# A nanobody against a cyanobacterial histidine kinase

The starting design was a 112-residue nanobody docked against a histidine kinase sequence from Cyanobacteriota, possibly a single domain of that protein.

Target sequence: MSIPCQIVVEGNPAIIYASRNGAPDKVRRILKPFLGKFCQEREAAGEYHDTPECLVAQIVVRFGFEICEDDFSNLKVSMTYDPNAEYIYSVESDLTVQVWIPEEEYRQNPALGLKGCRLLPEEGWKID

Starting nanobody: EVQLVESGGGLVQAGGSLRLSCVASGITLSGHITAWYRQPPGNERDWVATIKGSMLNYADSVKGRFTVSRDNAKNTLYLQMNSLEPEDTATYYCWDAKENIWGQGTLVTVSS

Folding the sequences together gives this model.
């Protein structure tokens, strides 16, 4: 299934783009357990603050392999939003994730980022 | 114990204005993604506006007429609605993303 998405992390300007497998049920299945484990490992190490740079890097490694399906050209990191994204996931500083849908305004001007998107309240999740 | 309570709805003539309030208790709204939604009679709930930090998003149908804001000291989310149209008739809800909770709604009726 070719559903492109983007993941953004609060506090870091990098934008992770995947060209497929970006629907909420698929992304949640992969990202939610990882974020839970990430949180536990930081607490066990005595680090109570997220480091967005580290989180971005670990998402790329873990999420990219699960989503790429052996074609790493399906994943990229950029400083610019892609107009083709069908979903954007924002990972907040408390590691909750919100799901956004780009609107026509975003399609015409992707530099708007989340400002050009509407929020899907029932698709988001928080760390358990 | 966590609650969002909307107020400020009522009957207004087309072209008029209303200001809705959503007061939070049991949580602090500062730093949260918060939003307004509305449900027209007999229809599904529609997104109206979102606040994320300093970012303010609006549905195309309300852009230029509605303004969302938050007063962190009062723990209150606001929706200023100007140039109201009959199509704006709906129950308006506030929502907090972090807790995934809704208020009970406030009815706005815009008569022609």

Residues are numbered sequentially along each chain, not by an antibody scheme. All structures and binding changes here came from computational prediction, and none was measured.

The nanobody's CDR2 lay against the target's Glu92, Trp100 and Leu114 to Cys117, while CDR1 touched Glu92 and Gln98. CDR3 reached target Asp94, Gln98, Leu119, Pro121 and Lys126, and framework residues met Glu105, Arg118, Leu119 and Pro121. Each variant was built from and compared with the reference, the best design up to that point.

## K52E

The nanobody's Lys52, in CDR2, formed a salt bridge with target Glu92 and packed against Trp100 and Leu114. The K52E variant was predicted to be a far weaker binder than the reference. It could not be placed reliably, probably because the substitution turned attraction to Glu92 into repulsion.

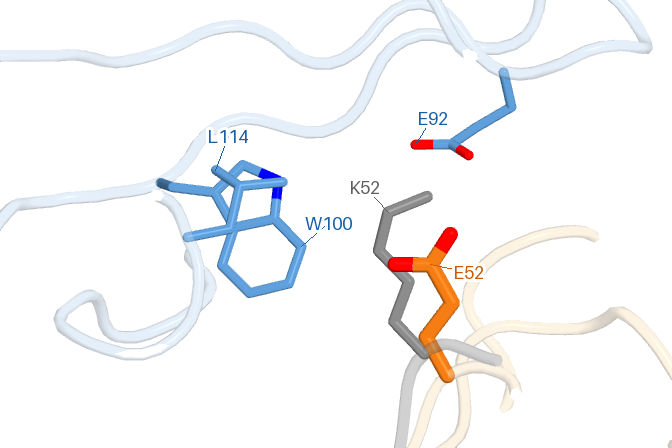
K52E overlaid on the reference pose, with the old side chain gray, the new one orange and target Glu92, Trp100 and Leu114 blue. Only one of the repeated predictions is pictured each time, with dashes for its possible hydrogen bonds; the text counts only contacts that most of the models share.

## N57W

Asn57 in CDR2 hydrogen-bonded to the backbone of target Leu114 and Cys117 and rested against Lys115. The modelled affinity of N57W trailed far behind the reference. No dependable pose emerged, and a bulky indole presumably could not reproduce the small amide's backbone bonds.

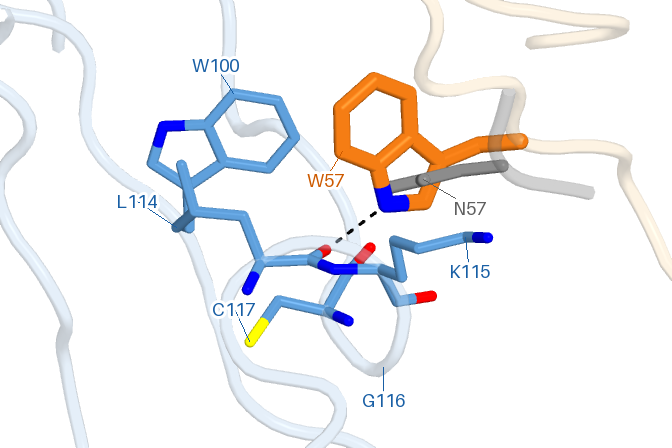
N57W beside target Trp100 and Leu114 to Cys117.

## T50A

Thr50 in CDR2 packed against target Trp100. When T50A was introduced, predicted binding was essentially unchanged, and the reference was kept. Alanine only grazed target Leu119, suggesting that the threonine's packing contributed little.

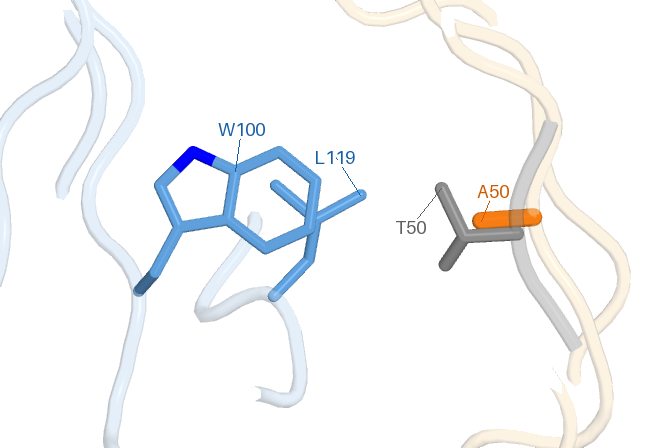
T50A near target Trp100 and Leu119.

## K98T

Lys98 in CDR3 lay against target Asp94 and formed a salt bridge with it. As a result of K98T, much of the predicted affinity was lost. The docking became uncertain, plausibly because a short, neutral threonine could not replace the charge pair.

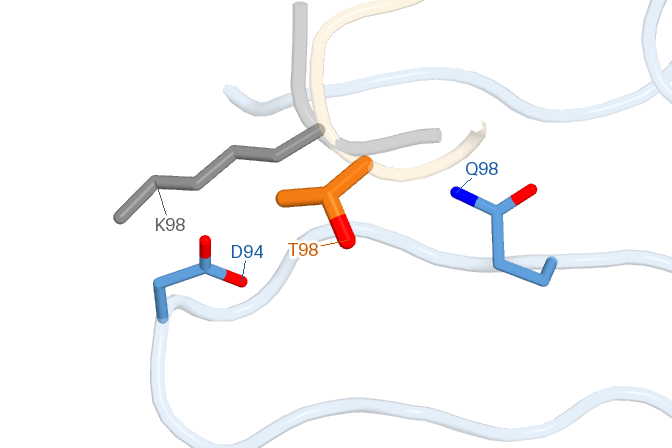
K98T overlaid on the reference pose, near target Asp94 and Gln98.

## I33E+L56I+K98S

Ile33 in CDR1 packed against target Glu92 and Gln98, Leu56 in CDR2 brushed Lys115, and Lys98 paired with Asp94. Against the reference, I33E+L56I+K98S was computed to bind far worse. It had no trustworthy pose. Losing Lys98 might have sufficed, and Glu33 may have repelled target Glu92, but the effects could not be separated.

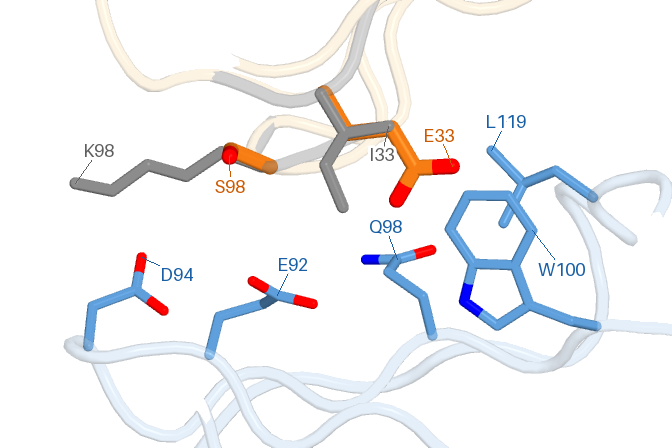
I33E and K98S overlaid on the reference pose, near target Glu92, Asp94 and Gln98.

## N100G

The nanobody's Asn100, in CDR3, made only glancing contact with target Pro121. Following N100G, predicted binding was enhanced, and this variant became the reference.

Glycine made no lasting contact itself. The nanobody's Trp95 traded target Leu119 for Glu122, its Trp102 hydrogen-bonded to Glu122, and its Ile33 reached target Trp100. Glycine's backbone freedom may have let CDR3 settle more favorably.

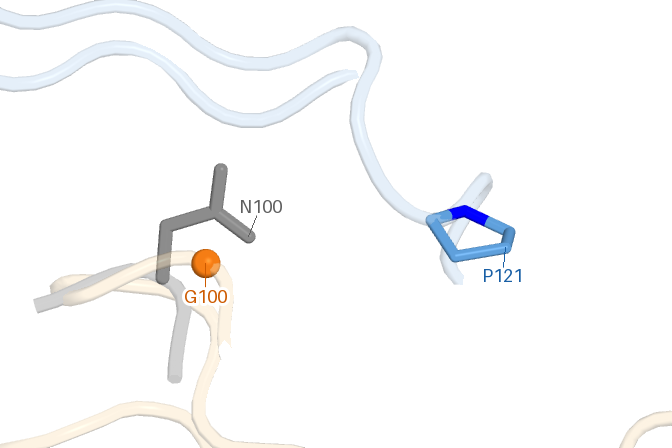
N100G near target Pro121.

## T50A+L56Q+A97K

Thr50 touched target Trp100, Leu56 skimmed Lys115, and Ala97 in CDR3 sat against Gln98. The T50A+L56Q+A97K variant was predicted to be a much weaker binder. No convincing pose was found. Since T50A alone had been tolerated, suspicion fell on L56Q, on a long lysine crowding position 97, or on both.

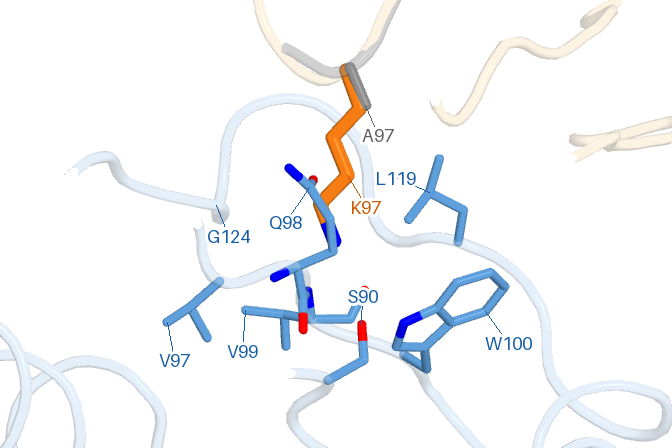
A97K overlaid on the reference pose, near target Val97, Gln98 and Leu119.

## I33T

The nanobody's Ile33 now packed against target Glu92, Gln98 and Trp100. The predicted affinity conferred by I33T exceeded that of the reference, so it was carried forward.

Threonine still touched target Gln98 and Trp100 and added a hydrogen bond to Gln98, while the nanobody's Trp95 shifted from Glu122 back to Leu119. A small hydroxyl-bearing side chain probably suited this partly polar strand surface better than a hydrocarbon.

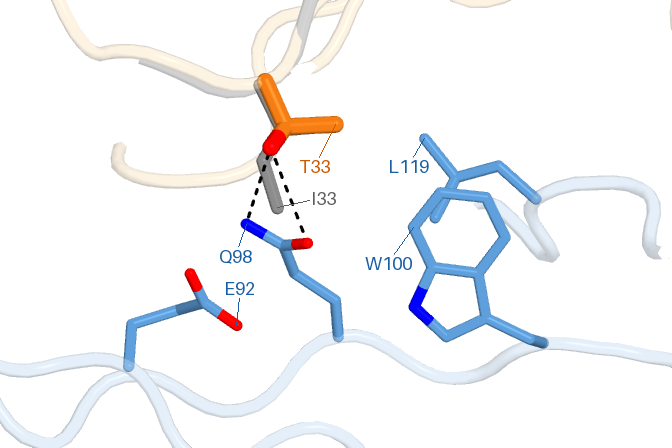
I33T among target Glu92, Gln98, Trp100 and Leu119.

## K52S+W95Y+K98R

Lys52 retained its contacts and now also hydrogen-bonded to target Gln98. Trp95 in CDR3 covered target Leu119 and Pro121, and Lys98 paired with Asp94. When K52S+W95Y+K98R was introduced, modelled binding was greatly weakened.

Ser52 scarcely reached target Glu92 and Trp100, and Thr33 switched its hydrogen bond from Gln98 to Glu92. Tyr95 preserved the packing and bonded to the target's Glu122 backbone. Arg98 kept the Asp94 bridge but approached the like-charged target Lys126. The lost Lys52 bridge was a likely contributor, though it was not isolated here.

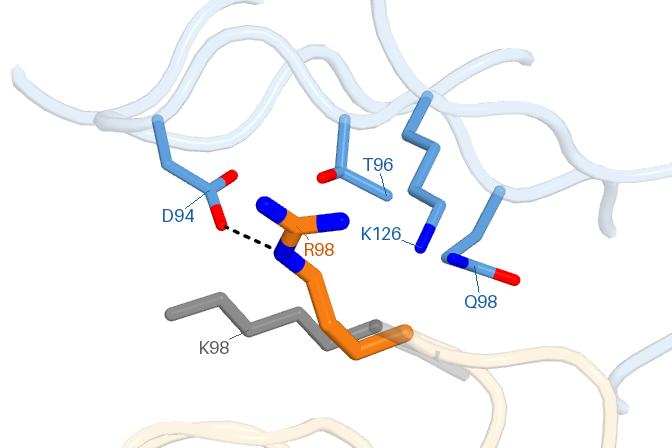
K98R near target Asp94, Thr96, Gln98 and Lys126.

## T50I

Thr50 still rested on target Trp100. With T50I, predicted affinity fell sharply. Isoleucine touched both target Trp100 and Leu119, but Thr33 lost contact with Trp100. Since alanine had been tolerated, the likely problem was extra bulk displacing a neighbor.

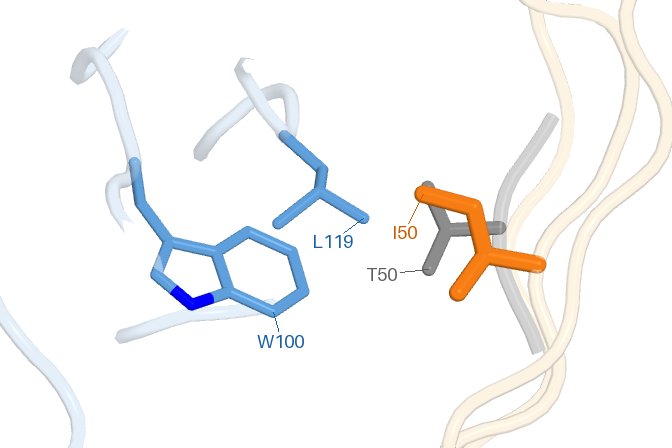
T50I beside target Trp100 and Leu119.

## T34L

Thr34 in CDR1 had no persistent contact with the target. In the computed comparison, T34L was about equivalent to the reference and was not adopted. Leucine also stayed out of the interface, which probably explained the indifference.

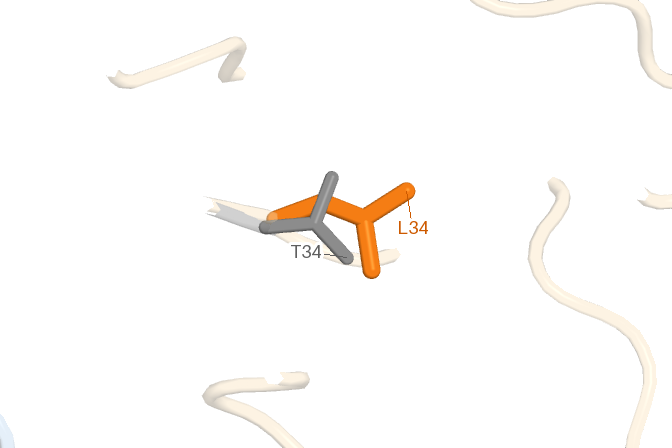
T34L, with no target residue close enough to draw.

## L29I

Leu29 in CDR1 likewise lay clear of the target. Following L29I, predicted binding was essentially unaltered, and the reference stood. Isoleucine made no stable contact either, and Asn57's loss of packing against target Lys115 carried no evident cost.

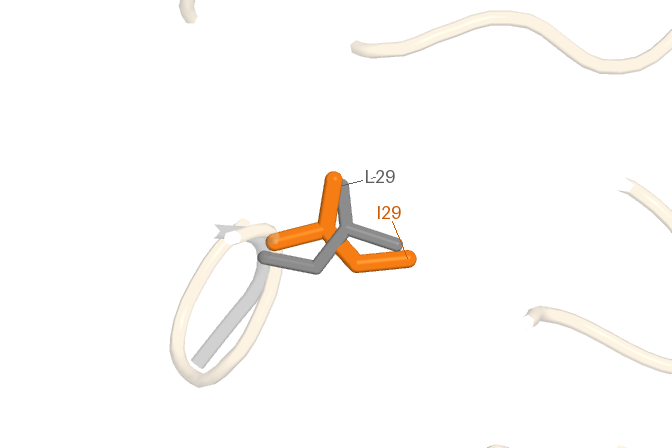
L29I, with no target residue near enough to show.

## W95H+E99D+G100H

In CDR3, Trp95 packed on target Leu119 and Pro121, Glu99 paired with Lys126, and Gly100 grazed Glu123. The W95H+E99D+G100H variant was expected to bind far more weakly.

His95 kept only target Pro121, Asp99 preserved the salt bridge, and His100 bonded to the backbone of Pro121 and Gly124. Asn57 lost a hydrogen bond to the target's Lys115 backbone. The smaller ring at 95 or the loss of glycine's flexibility may have outweighed the new bonds.

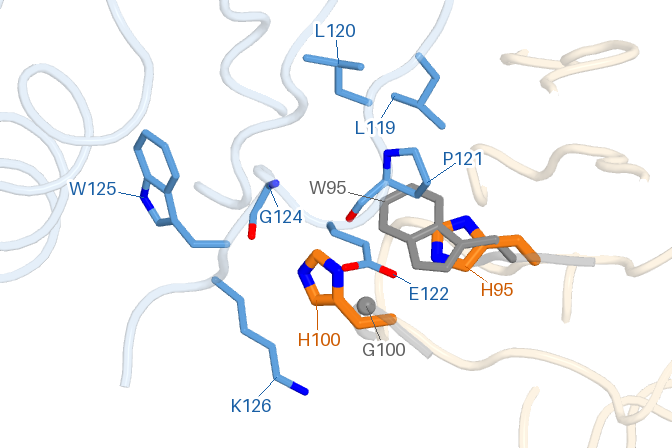
W95H and G100H near target Leu119, Pro121 and Gly124.

## N57I

Asn57 now hydrogen-bonded to the backbone of target Lys115 and Cys117. The predicted affinity conferred by N57I trailed that of the reference. Isoleucine packed against target Trp100 and Lys115 without those bonds, and Met55 lost contact with Trp100. Together with N57W, this suggested that hydrophobic bulk could not stand in for the amide.

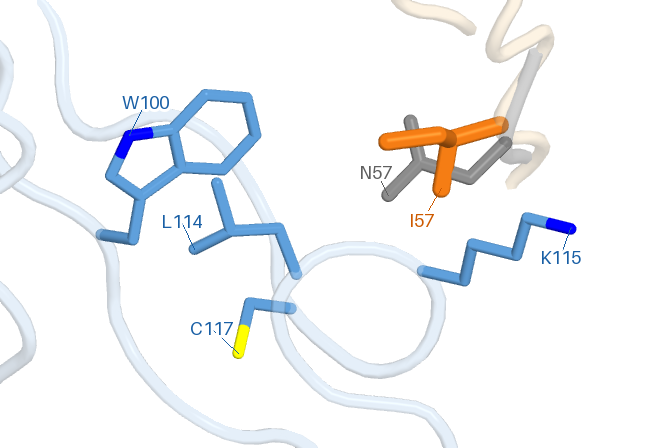
N57I near target Trp100, Lys115 and Cys117.

## K52Y

Lys52 bridged to target Glu92, bonded to Gln98 and packed against Trp100 and Leu114. When K52Y was introduced, predicted binding was severely weakened. No reliable pose resulted. Tyrosine, like glutamate and serine, lacked the positive charge on a flexible arm that this site apparently required.

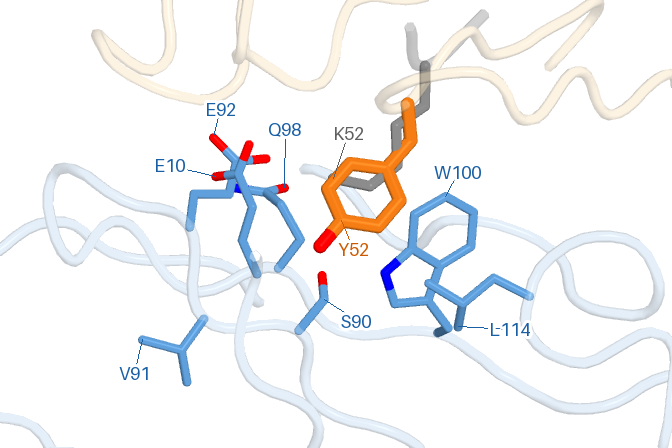
K52Y among target Glu92, Gln98, Trp100 and Leu114.

## M55W

Met55 in CDR2 nestled against target Trp100, Leu114 and Lys115. As a result of M55W, a large share of the modelled affinity was lost. The variant had no well-defined pose, perhaps because a rigid indole could not fit where the pliable methionine had.

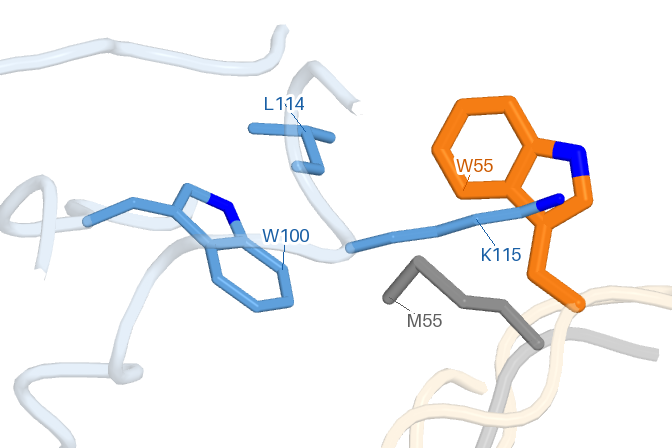
M55W beside target Trp100, Leu114 and Lys115.

## T34L+S54D+A97N

Neither Thr34 nor CDR2's Ser54 held a contact with the target, while Ala97 touched target Gln98. T34L+S54D+A97N was computed to bind better than the reference and replaced it.

Leu34 and Asp54 remained out of contact. Asn97 hydrogen-bonded to the target's Val97 backbone and packed against Leu119, and Leu56 gained a bond from its own backbone to target Lys115. Thr33, Lys52 and Trp95 gave up packing on target Trp100, Leu114 and Leu119, respectively. Asn97 offered a plausible explanation, but was never tested apart from the other substitutions.

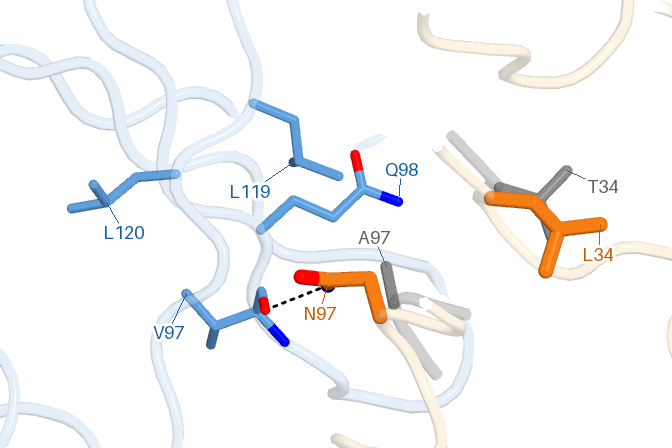
A97N and T34L, with target Val97, Gln98, Leu119 and Leu120.

## L56T

Leu56 now engaged target Lys115 through its backbone. Following L56T, predicted binding was greatly reduced. That bond disappeared, although Lys52 regained target Leu114. Because threonine could in principle make the same backbone bond, the loss may have reflected a change in loop shape.

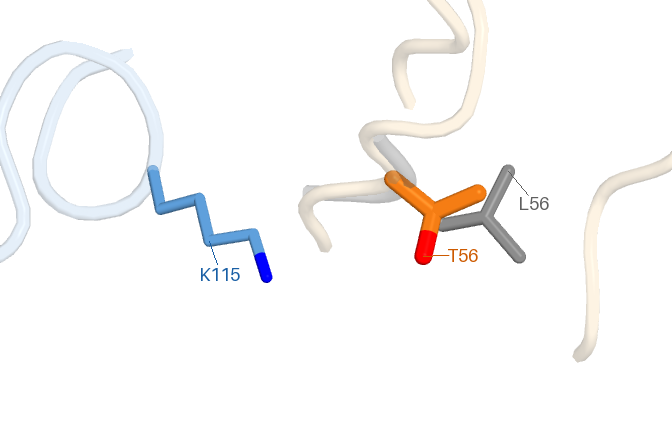
L56T near target Lys115.

## A35V

Ala35 in CDR1 lightly touched target Leu119. The A35V variant was predicted to be a far weaker binder. Valine packed against Leu119, but Thr50 lost that residue, Thr33 stopped packing on target Gln98, and Glu99 lost its bridge to Lys126. The added bulk probably wedged the surfaces apart.

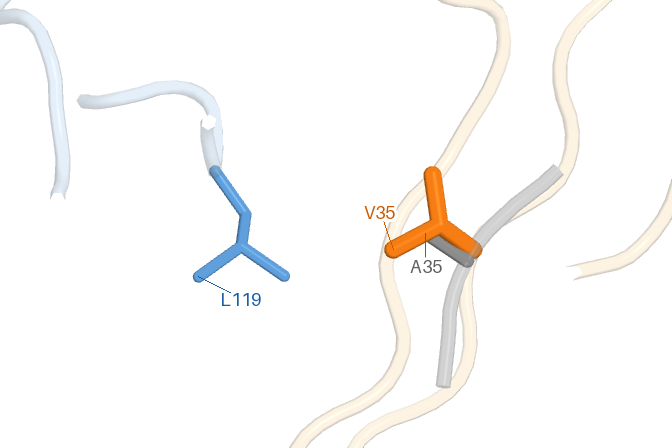
A35V beside target Leu119.

## The resulting design

The best design carried I33T+T34L+S54D+A97N+N100G. It was predicted to bind far better than the starting nanobody, with a confidently modelled interface.

Final sequence: EVQLVESGGGLVQAGGSLRLSCVASGITLSGHTLAWYRQPPGNERDWVATIKGDMLNYADSVKGRFTVSRDNAKNTLYLQMNSLEPEDTATYYCWDNKEGIWGQGTLVTVSS

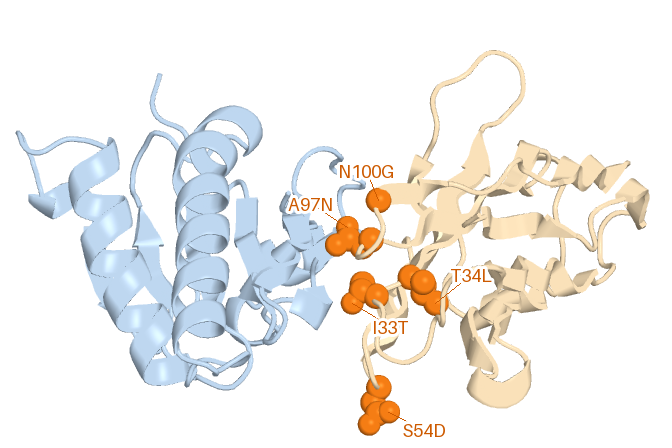
The final complex, with the target pale blue, the nanobody pale orange and the substituted side chains as orange spheres.

## What this target wants from a binder

The predictions favored Lys52 facing target Glu92 and Lys98 facing Asp94. In CDR2 they also favored flexible Met55 against target Trp100 and Leu114, retention of Leu56, and Asn57 bonding to the backbone between target Leu114 and Cys117.

Along the target's strand, small polar side chains fared well: Thr33 against Gln98 and, less certainly, Asn97 against the Val97 backbone. Glycine was preferred at nanobody position 100. The nanobody's Tyr37, Trp95 and Trp102 covered target Pro121, Trp47 met Arg118, and Lys63 and Glu99 paired with Glu105 and Lys126, though none of these was tested alone.

The predictions argued against removing either lysine's charge at 52 or 98, placing hydrophobic residues at 57, or enlarging positions 35, 50 and 55. Extra packing at 35 and 50 came at the expense of neighboring contacts, so the favored binder matched the target's charges and exposed backbone while keeping those side chains small.